The target is the 3'-5' exoribonuclease Rv2179c-like domain-containing protein from Sphingobium.

Target sequence: MNDIETLGTGDDALITSIGAVKFNANGIISVFHQGIDPVNAQALGLKLDARTVFWWFDEERADARRALLSLPRHPLAVVLQRYREWYGDESLPTWGNGASFDNVLMRSAFRAAGHEMPWDFRFDRCYRTMKSLPGAPRMERSGVHHDALDDARSQALHLIDIAKHLGVPL

Starting minibinder: NEKLKKKLEAIIKKGDEVLLIRAFSLLELVKAMEKKVGKNSEAYKKTMKEIKEFKKYAIKVEKTKDKIKKKIKKLN

Modelled complex:
């Protein structure tokens, strides 16, 4: 499960952090959480949208702002190489919320950095679709939802619960 | 017209660079104010005013970018 924080809205939006979890039916196996130097990412061609930036100034986003500003930041190419090493050598079902957002942003980021994607596009999966299915249970809040890792963890746990209730494999 | 397109694209890029720097500077200020002062303080009120001014500036930059993008499209 990928969760991407951005300062933009398009397919090539400037990303500021990547939170990701590996999981199976039994729970979370491992996690990835890295901050991205936004000046470096912008220089590589990722795009700022000022209206997305306004979201970060809302009073209710104080915890999200602290998470963004406290997370150590590294060049985009470095973060993506670390992600690829963490991800592994084989394509896995790779979930986004939705896939047309998180997984597209990841693809654009890898292209901007000149790195190859760690998964084949046929492994794109959409959490947003799964949570909209009839009979899908509600998400149980289990932590603070103010950074990309916390969001990725909560979405993965919810997806496991959906799969159990609907009787489908992950 | 390639030379003019490059100049226009550089203006857009510079505007985005300035926006990014100012946004992060202001985010740091907001974070600092949330920890240290109450909502009735002059420092907090000044920070809220700076956010409002930044939003006005950012809207102007986006409008200018849209005009420049239209010019670039006409050169194609």
């Amino acid at each position: 499960m990928n969760d991407i924080e951005t300062l933009g809205t398009g397919d090539d939006a400037l990303i500021t952090s990547i939170g990701a979890v590996k999981f199976n039916a039994n729970g979370i196996i491992s996690v990835f959480h890295q901050g991205i130097d936004p000046v470096n990412a912008q220089a590589l061609g990722l795009k700022l949208d000022a209206r997305t930036v306004f979201w970060w100034f809302d009073e209710e986003r104080a915890d999200a702002r602290r998470a963004l500003l406290s997370l150590p930041r590294h060049p985009l190419a470095v973060v993506l190489q670390r992600y690829r090493e963490w991800y592994g050598d084989e394509s896995l079902p790779t979930w986004g919320n939705g896939a047309s957002f998180d997984n597209v942003l990841m693809r654009s980021a890898f292209r901007a950095a000149g790195h190859e994607m760690p998964w084949d596009f046929r492994f794109d999966r959409c959490y947003r679709t799964m949570k909209s299915l009839p009979g899908a249970p509600r998400m149980e809040r289990s932590g603070v939802h103010h950074d990309a890792l916390d969001d990725a963890r909560s979405q993965a746990l919810h997806l496991i619960d959906i799969a159990k209730h609907l009787g489908v494999p992950l | 017209n390639e030379k003019l397109k490059k100049k226009l694209e550089a203006i857009i890029k510079k505007g985005d660079e300035v926006l990014l720097i100012r946004a992060f500077s202001l985010l740091e200020l907001v974070k600092a104010m949330e920890k240290k002062v109450g909502k009735n303080s002059e420092a907090y009120k000044k920070t809220m005013k700076e956010i409002k001014e930044f939003k006005k500036y950012a809207i102007k930059v986006e409008k200018t970018k849209d005009k420049i993008k239209k010019k670039i499209k006409k050169l194609n």

All structures here are computed, and the binding outcomes are predictions drawn from them, not measurements.

The first trial is A58K. Ala58, on the binder's second helix, rests against target Phe54. Under this variant, interaction with the target is predicted to be strongly disfavoured, so the starting design stays. No reliable pose emerges, probably because a long, charged lysine fits poorly against that ring.

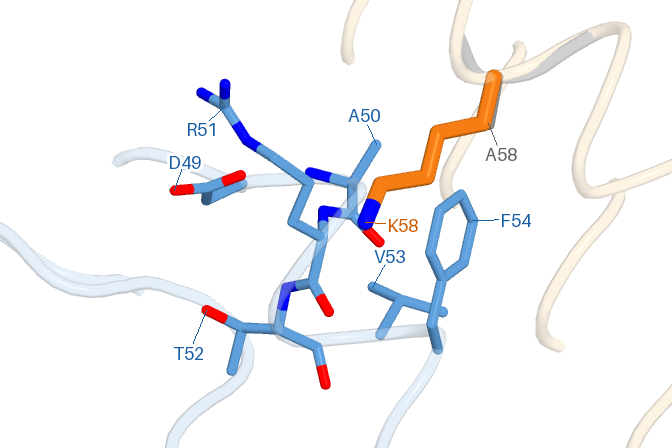
A58K laid onto the starting pose near target Ala50 and Phe54, with the old side chain gray, the new one orange and target residues blue. Dashes in these pictures mark polar contacts in a single prediction; the text follows the consensus of the predictions, so the two can differ.

Next is L27Q+E28N, on the first helix. Leu27 sits among target Trp56, Phe57, Arg65 and Leu69, and Glu28 touches Leu69. The modeled pair appears to impair binding severely and is dropped. The binder has no convincing placement. I suspect the polar glutamine in greasy surroundings, though the mutations aren't tested separately.

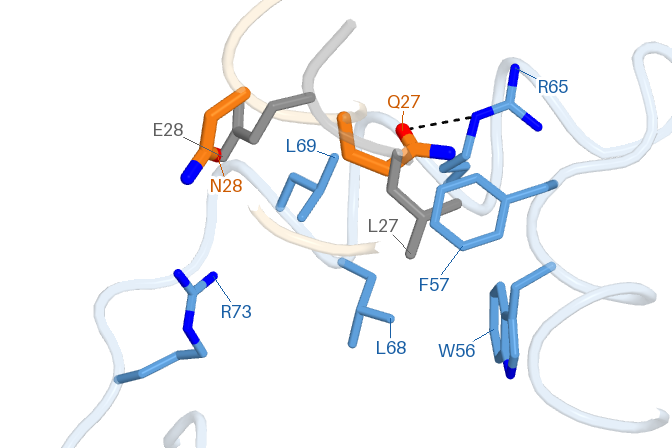
L27Q+E28N near target Trp56, Phe57, Arg65 and Leu69.

A58V returns to the alanine facing target Phe54. Per the model, it probably boosts affinity, and it becomes the best design so far. Val58 reaches both Ala50 and Phe54 on the target, apparently filling spare room with a compact nonpolar group. Elsewhere, binder Lys13 gains hydrogen bonds to target Gln42 and Ala43, while a few contacts go, including the bond from binder Asp16 to Gln42.

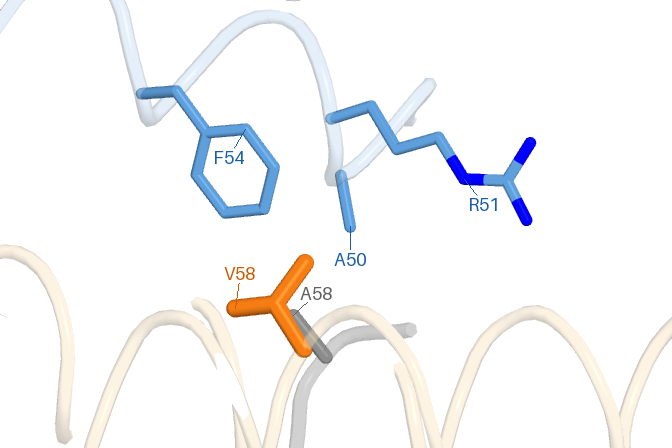
A58V beside target Ala50, Arg51 and Phe54.

In I21M+Y44H, Ile21 only grazes target Val39, while Tyr44 hydrogen-bonds to target Glu59. Versus the best design so far, this is predicted to be the weaker binder and is set aside. Met21 makes no lasting contact, and the shorter His44 hardly reaches Glu59. That lost bond may matter, as may the loss of binder Lys13's contacts.

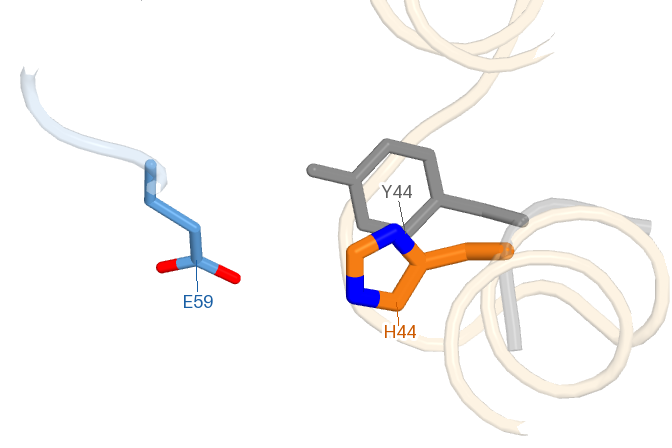
Y44H beside target Glu59.

L20M+K31Q changes Leu20, nestled among target Leu14, Pro38, Val39, Gln42 and Leu48, and Lys31, which lies on target Leu69. Interaction is expected to be disfavoured, so the pair is not kept. Met20 trades Gln42 for target Leu7, Gln31 still touches Leu69, and binder Glu28 gains a salt bridge to target Arg73. Binder residues 16 and 19 each lose a contact, so flexible methionine may seat this stretch less well.

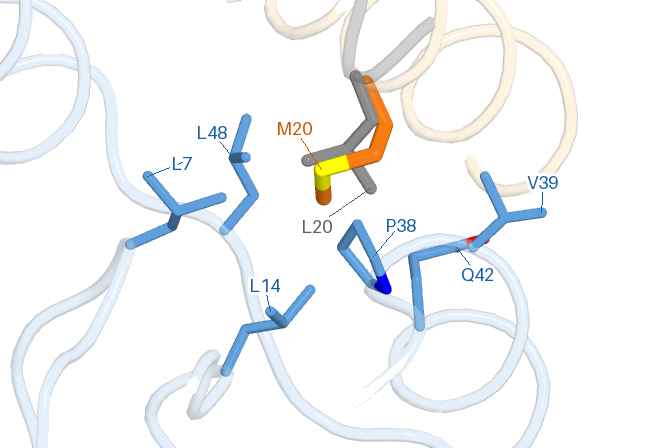
L20M among target Leu7, Leu14, Pro38, Val39, Gln42 and Leu48.

K13T+L26R replaces Lys13, bonded to target Gln42 and Ala43, and Leu26, which leans on target Phe57. In the model, binding appears essentially unaffected, and the A58V design stays. Thr13 loses Ala43 but keeps the Gln42 bond, which uses the binder's backbone. Arg26 still lies against Phe57, presumably through its nonpolar stem.

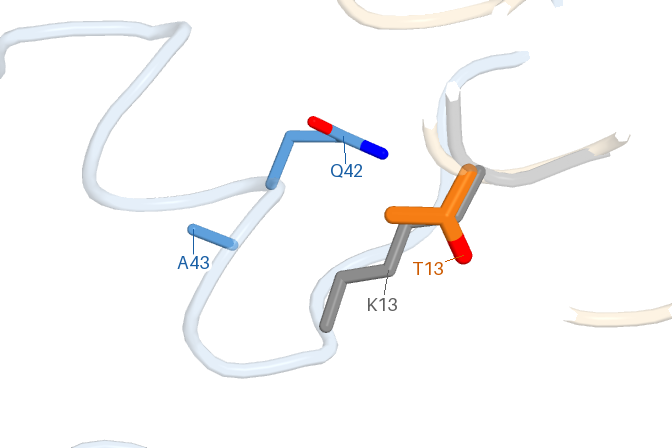
K13T beside target Gln42 and Ala43.

With E34F+V58M, the mutations remove Glu34, salt-bridged to target Arg65, and Val58, which touches target Ala50 and Phe54. Per the model, this probably lowers affinity sharply, and both are discarded. With no trustworthy pose, either the lost charge pair or crowding at position 58 could be responsible. Crowding would fit the lysine result.

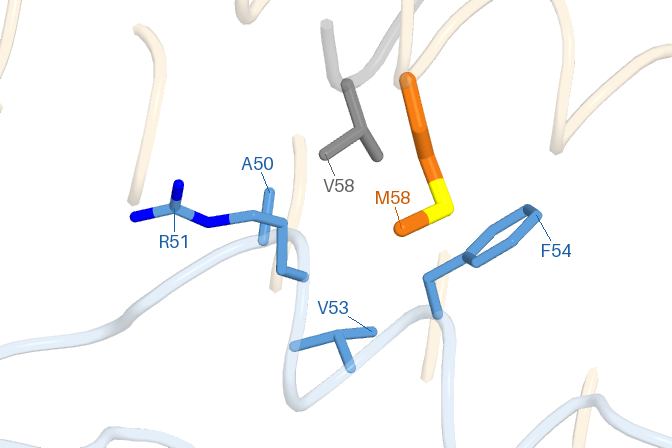
V58M near target Ala50, Arg51, Val53 and Phe54.

D16W+F24L alters Asp16, against target Leu48, and Phe24, which spans target Leu7, Pro38, Leu68, Leu69 and Arg73. This is predicted to bind far more weakly than the best design so far and goes no further. The model cannot place it with confidence. Leucine may underfill the ring's space, tryptophan may be too bulky, or both.

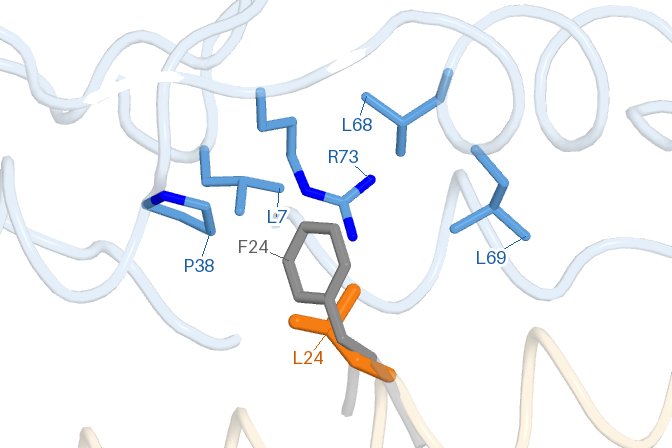
F24L laid onto the earlier pose, near target Leu7, Pro38, Leu68, Leu69 and Arg73.

In E28Y+E42P, Glu28 touches target Leu69, and Glu42 has no stable contact with the target. Under this variant, interaction should be disfavoured according to the model, so it is dropped. Tyr28 keeps the same partner, Pro42 has none, and binder Lys13 loses its contacts. Proline could disturb the second helix, but the contacts don't settle the cause.

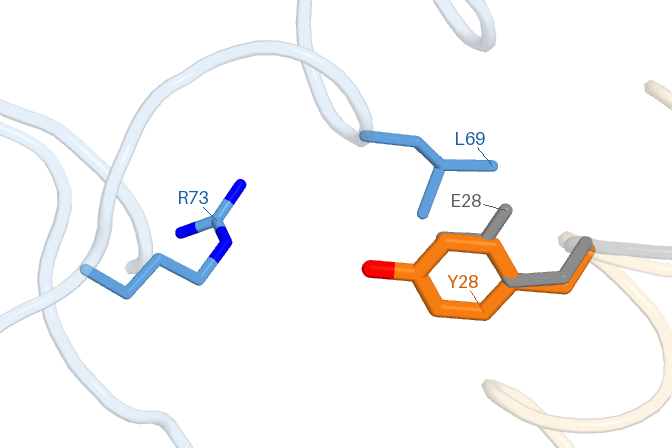
E28Y near target Leu69 and Arg73.

L26I+I51V changes a residue on each helix, both touching target Phe57. The modeled pair appears to leave binding about the same and is not adopted. Both replacements still meet the ring, suggesting that these positions tolerate modest changes in nonpolar shape.

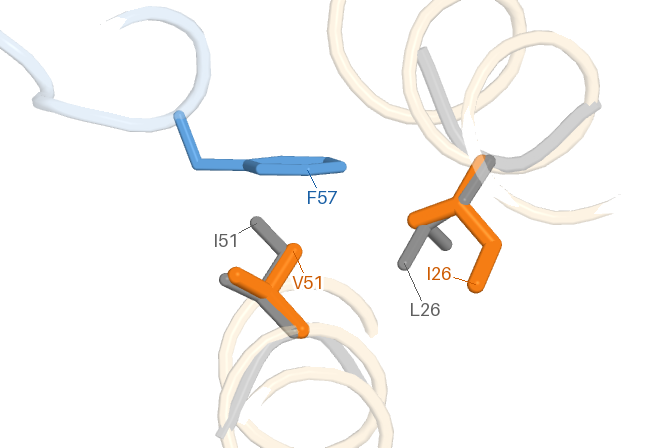
L26I+I51V around target Phe57.

L26E+F54E takes Leu26 again, along with the binder's own Phe54, another neighbour of target Phe57. Per the model, affinity probably falls steeply, and the variant is rejected. No dependable pose results. Position 26 accepted arginine, so charge there isn't necessarily fatal; more likely, two short acidic side chains cannot replace the nonpolar cover over Phe57.

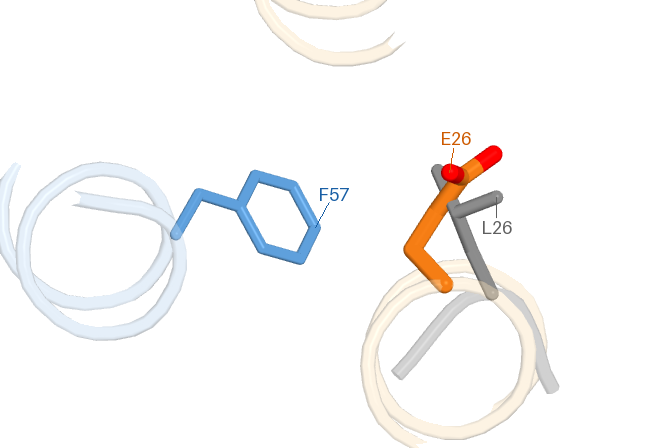
L26E beside target Phe57.

In I59F+K63Q, Ile59 just brushes target Phe54, and Lys63 has no regular partner. This is predicted to bind about as well as the best design so far, which stays in place. Phe59 only skims target Arg51 and Gln63 remains unengaged, so both positions seem peripheral.

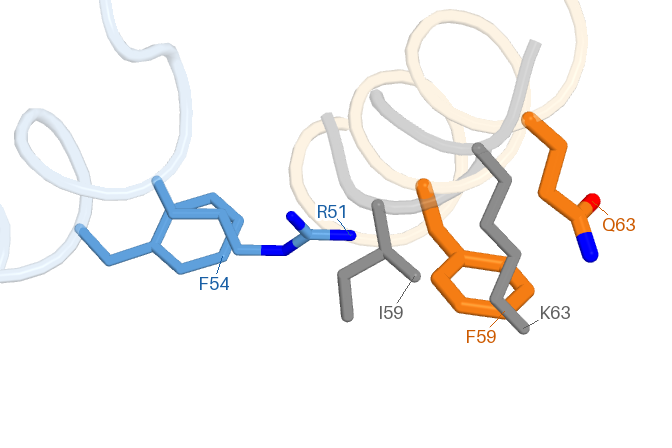
I59F near target Arg51 and Phe54.

L20M+E28M revisits Leu20, in the patch around target Pro38 and Leu48, and Glu28, on target Leu69. Interaction is predicted to be heavily disfavoured, and neither mutation is kept. There is no credible pose to inspect. Met20 has now appeared in two setbacks, which makes it suspect, though it never appears alone.

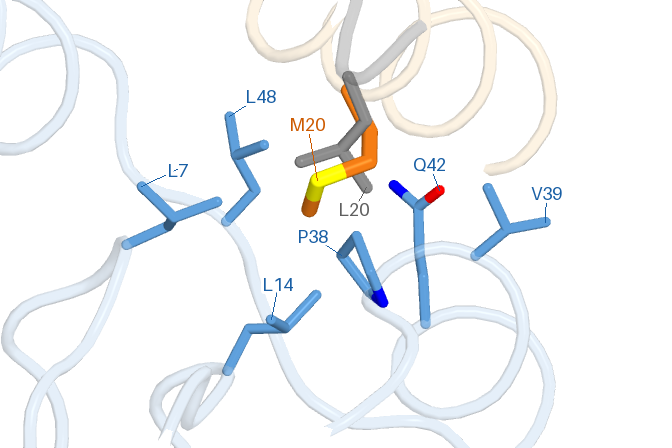
L20M near target Leu14, Pro38, Val39, Gln42 and Leu48.

D16N+K35E changes Asp16, on target Leu48, and Lys35, which makes no persistent contact. The modeled pair appears to enhance binding and joins A58V in the best design so far. Asn16 touches target Gln42 as well as Leu48, and Glu35 comes just within reach of target Arg66. Removing a charge beside leucine could help, as could placing an acid near arginine.

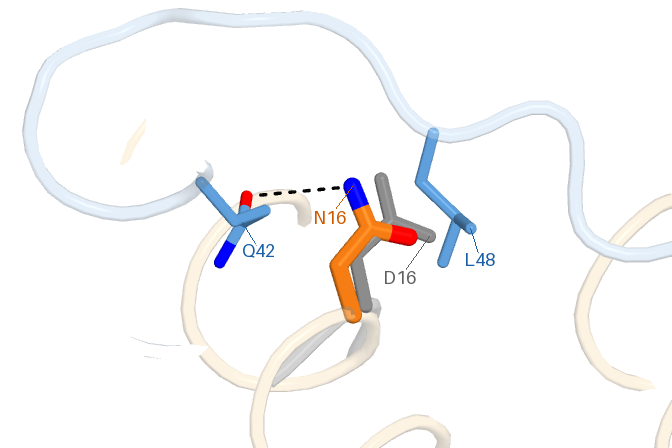
D16N beside target Gln42 and Leu48.

L27R+V30Q replaces Leu27, surrounded by target Trp56, Phe57, Arg65 and Leu69, and Val30, which shares Phe57 and Arg65. Per the model, this probably lowers affinity drastically, so it is discarded. No pose is well supported. As with Gln27, polar groups likely suit this patch poorly, and Arg27 may also repel Arg65.

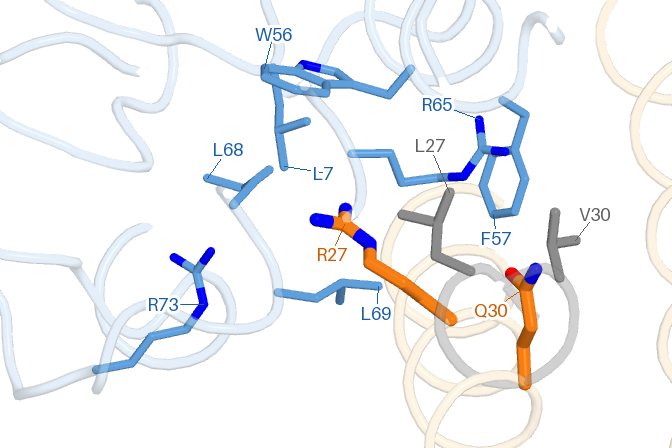
L27R+V30Q near target Trp56, Phe57, Arg65 and Leu69.

In E28M+M48I, Glu28 lies on target Leu69, and Met48 lightly touches target Glu59. Versus the best design so far, the prediction is weaker binding, and the pair is left behind. Met28 keeps Leu69, while Ile48 loses touch with the target. Binder Lys13 loses its hydrogen bonds and Asn16 its contact with target Gln42, hinting at a shift that the local contacts don't explain.

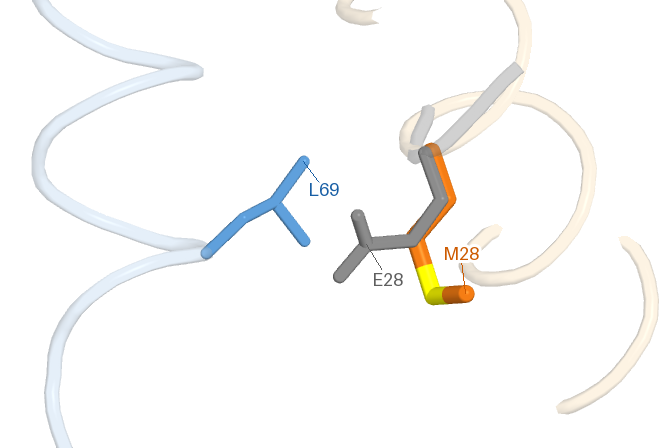
E28M beside target Leu69.

L20I+F24Y changes Leu20 and Phe24, which share target Pro38 and extend toward target Leu48 and Leu69, respectively. Under this variant, interaction is predicted to be favoured, and both mutations carry forward. Ile20 keeps target Pro38, Gln42 and Leu48 but gives up Leu14 and Val39. Tyr24 retains all the old ring's partners except Leu7. A better fit is possible, but these shorter contact lists don't explain the gain.

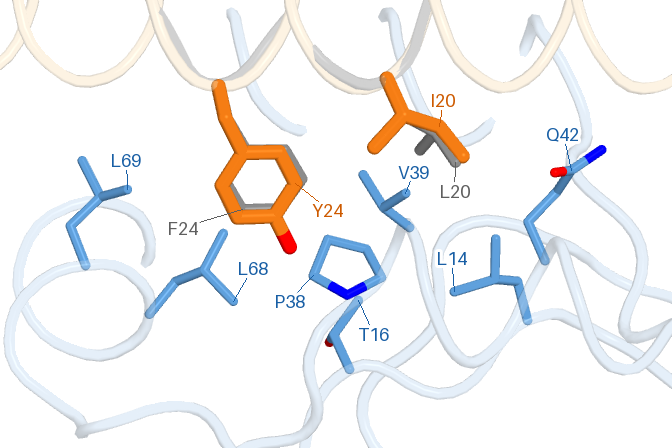
L20I+F24Y near target Pro38, Val39, Gln42, Leu68 and Leu69.

N16T+L19I alters Asn16, touching target Gln42 and Leu48, and Leu19, touching target Leu48 and Val53. The modeled pair appears to strengthen binding and is kept. Thr16 holds both partners, Ile19 holds only Leu48, and binder Glu62 leaves target Ala50. The branched side chains may sit more snugly around Leu48, though no new contact shows this.

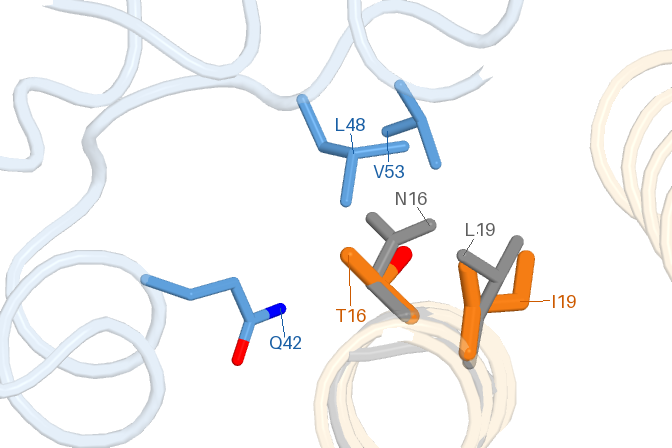
N16T+L19I near target Gln42, Leu48 and Val53.

That design is the overall best. It carries D16T+L19I+L20I+F24Y+K35E+A58V, has a confidently modeled interface, and is predicted to bind far better than the start.

Final sequence: NEKLKKKLEAIIKKGTEVIIIRAYSLLELVKAMEEKVGKNSEAYKKTMKEIKEFKKYVIKVEKTKDKIKKKIKKLN

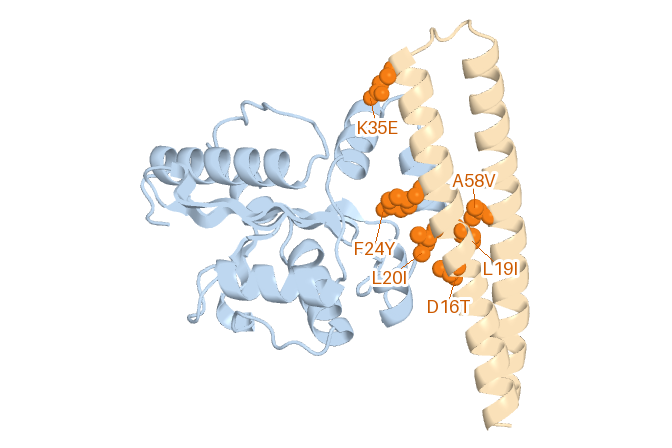
The final complex, with the target pale blue, the binder pale orange and side chains that differ from the start as orange spheres.

For this target, the predictions favor a nonpolar face built around binder Leu27, with Val30, Ile51 and Phe54 helping to cover target Phe57. Position 26 is more forgiving, accepting isoleucine or arginine. They also favor an aromatic ring at 24 between target Pro38 and Leu69, isoleucines at 19 and 20 and a small neutral residue at 16 beside target Leu48, and valine at 58 against target Ala50 and Phe54. At the rim, binder Glu34, Glu35 and Lys39 pair with target Arg65, Arg66 and Glu59, respectively, and the backbone at 13 bonds to target Gln42.

The predictions argue against long side chains at 58, polar ones at 27, acids around target Phe57, methionine at 20 and replacing Glu28. Only the valine and lysine at 58 are tested alone, so the other preferences are inferences from paired mutations.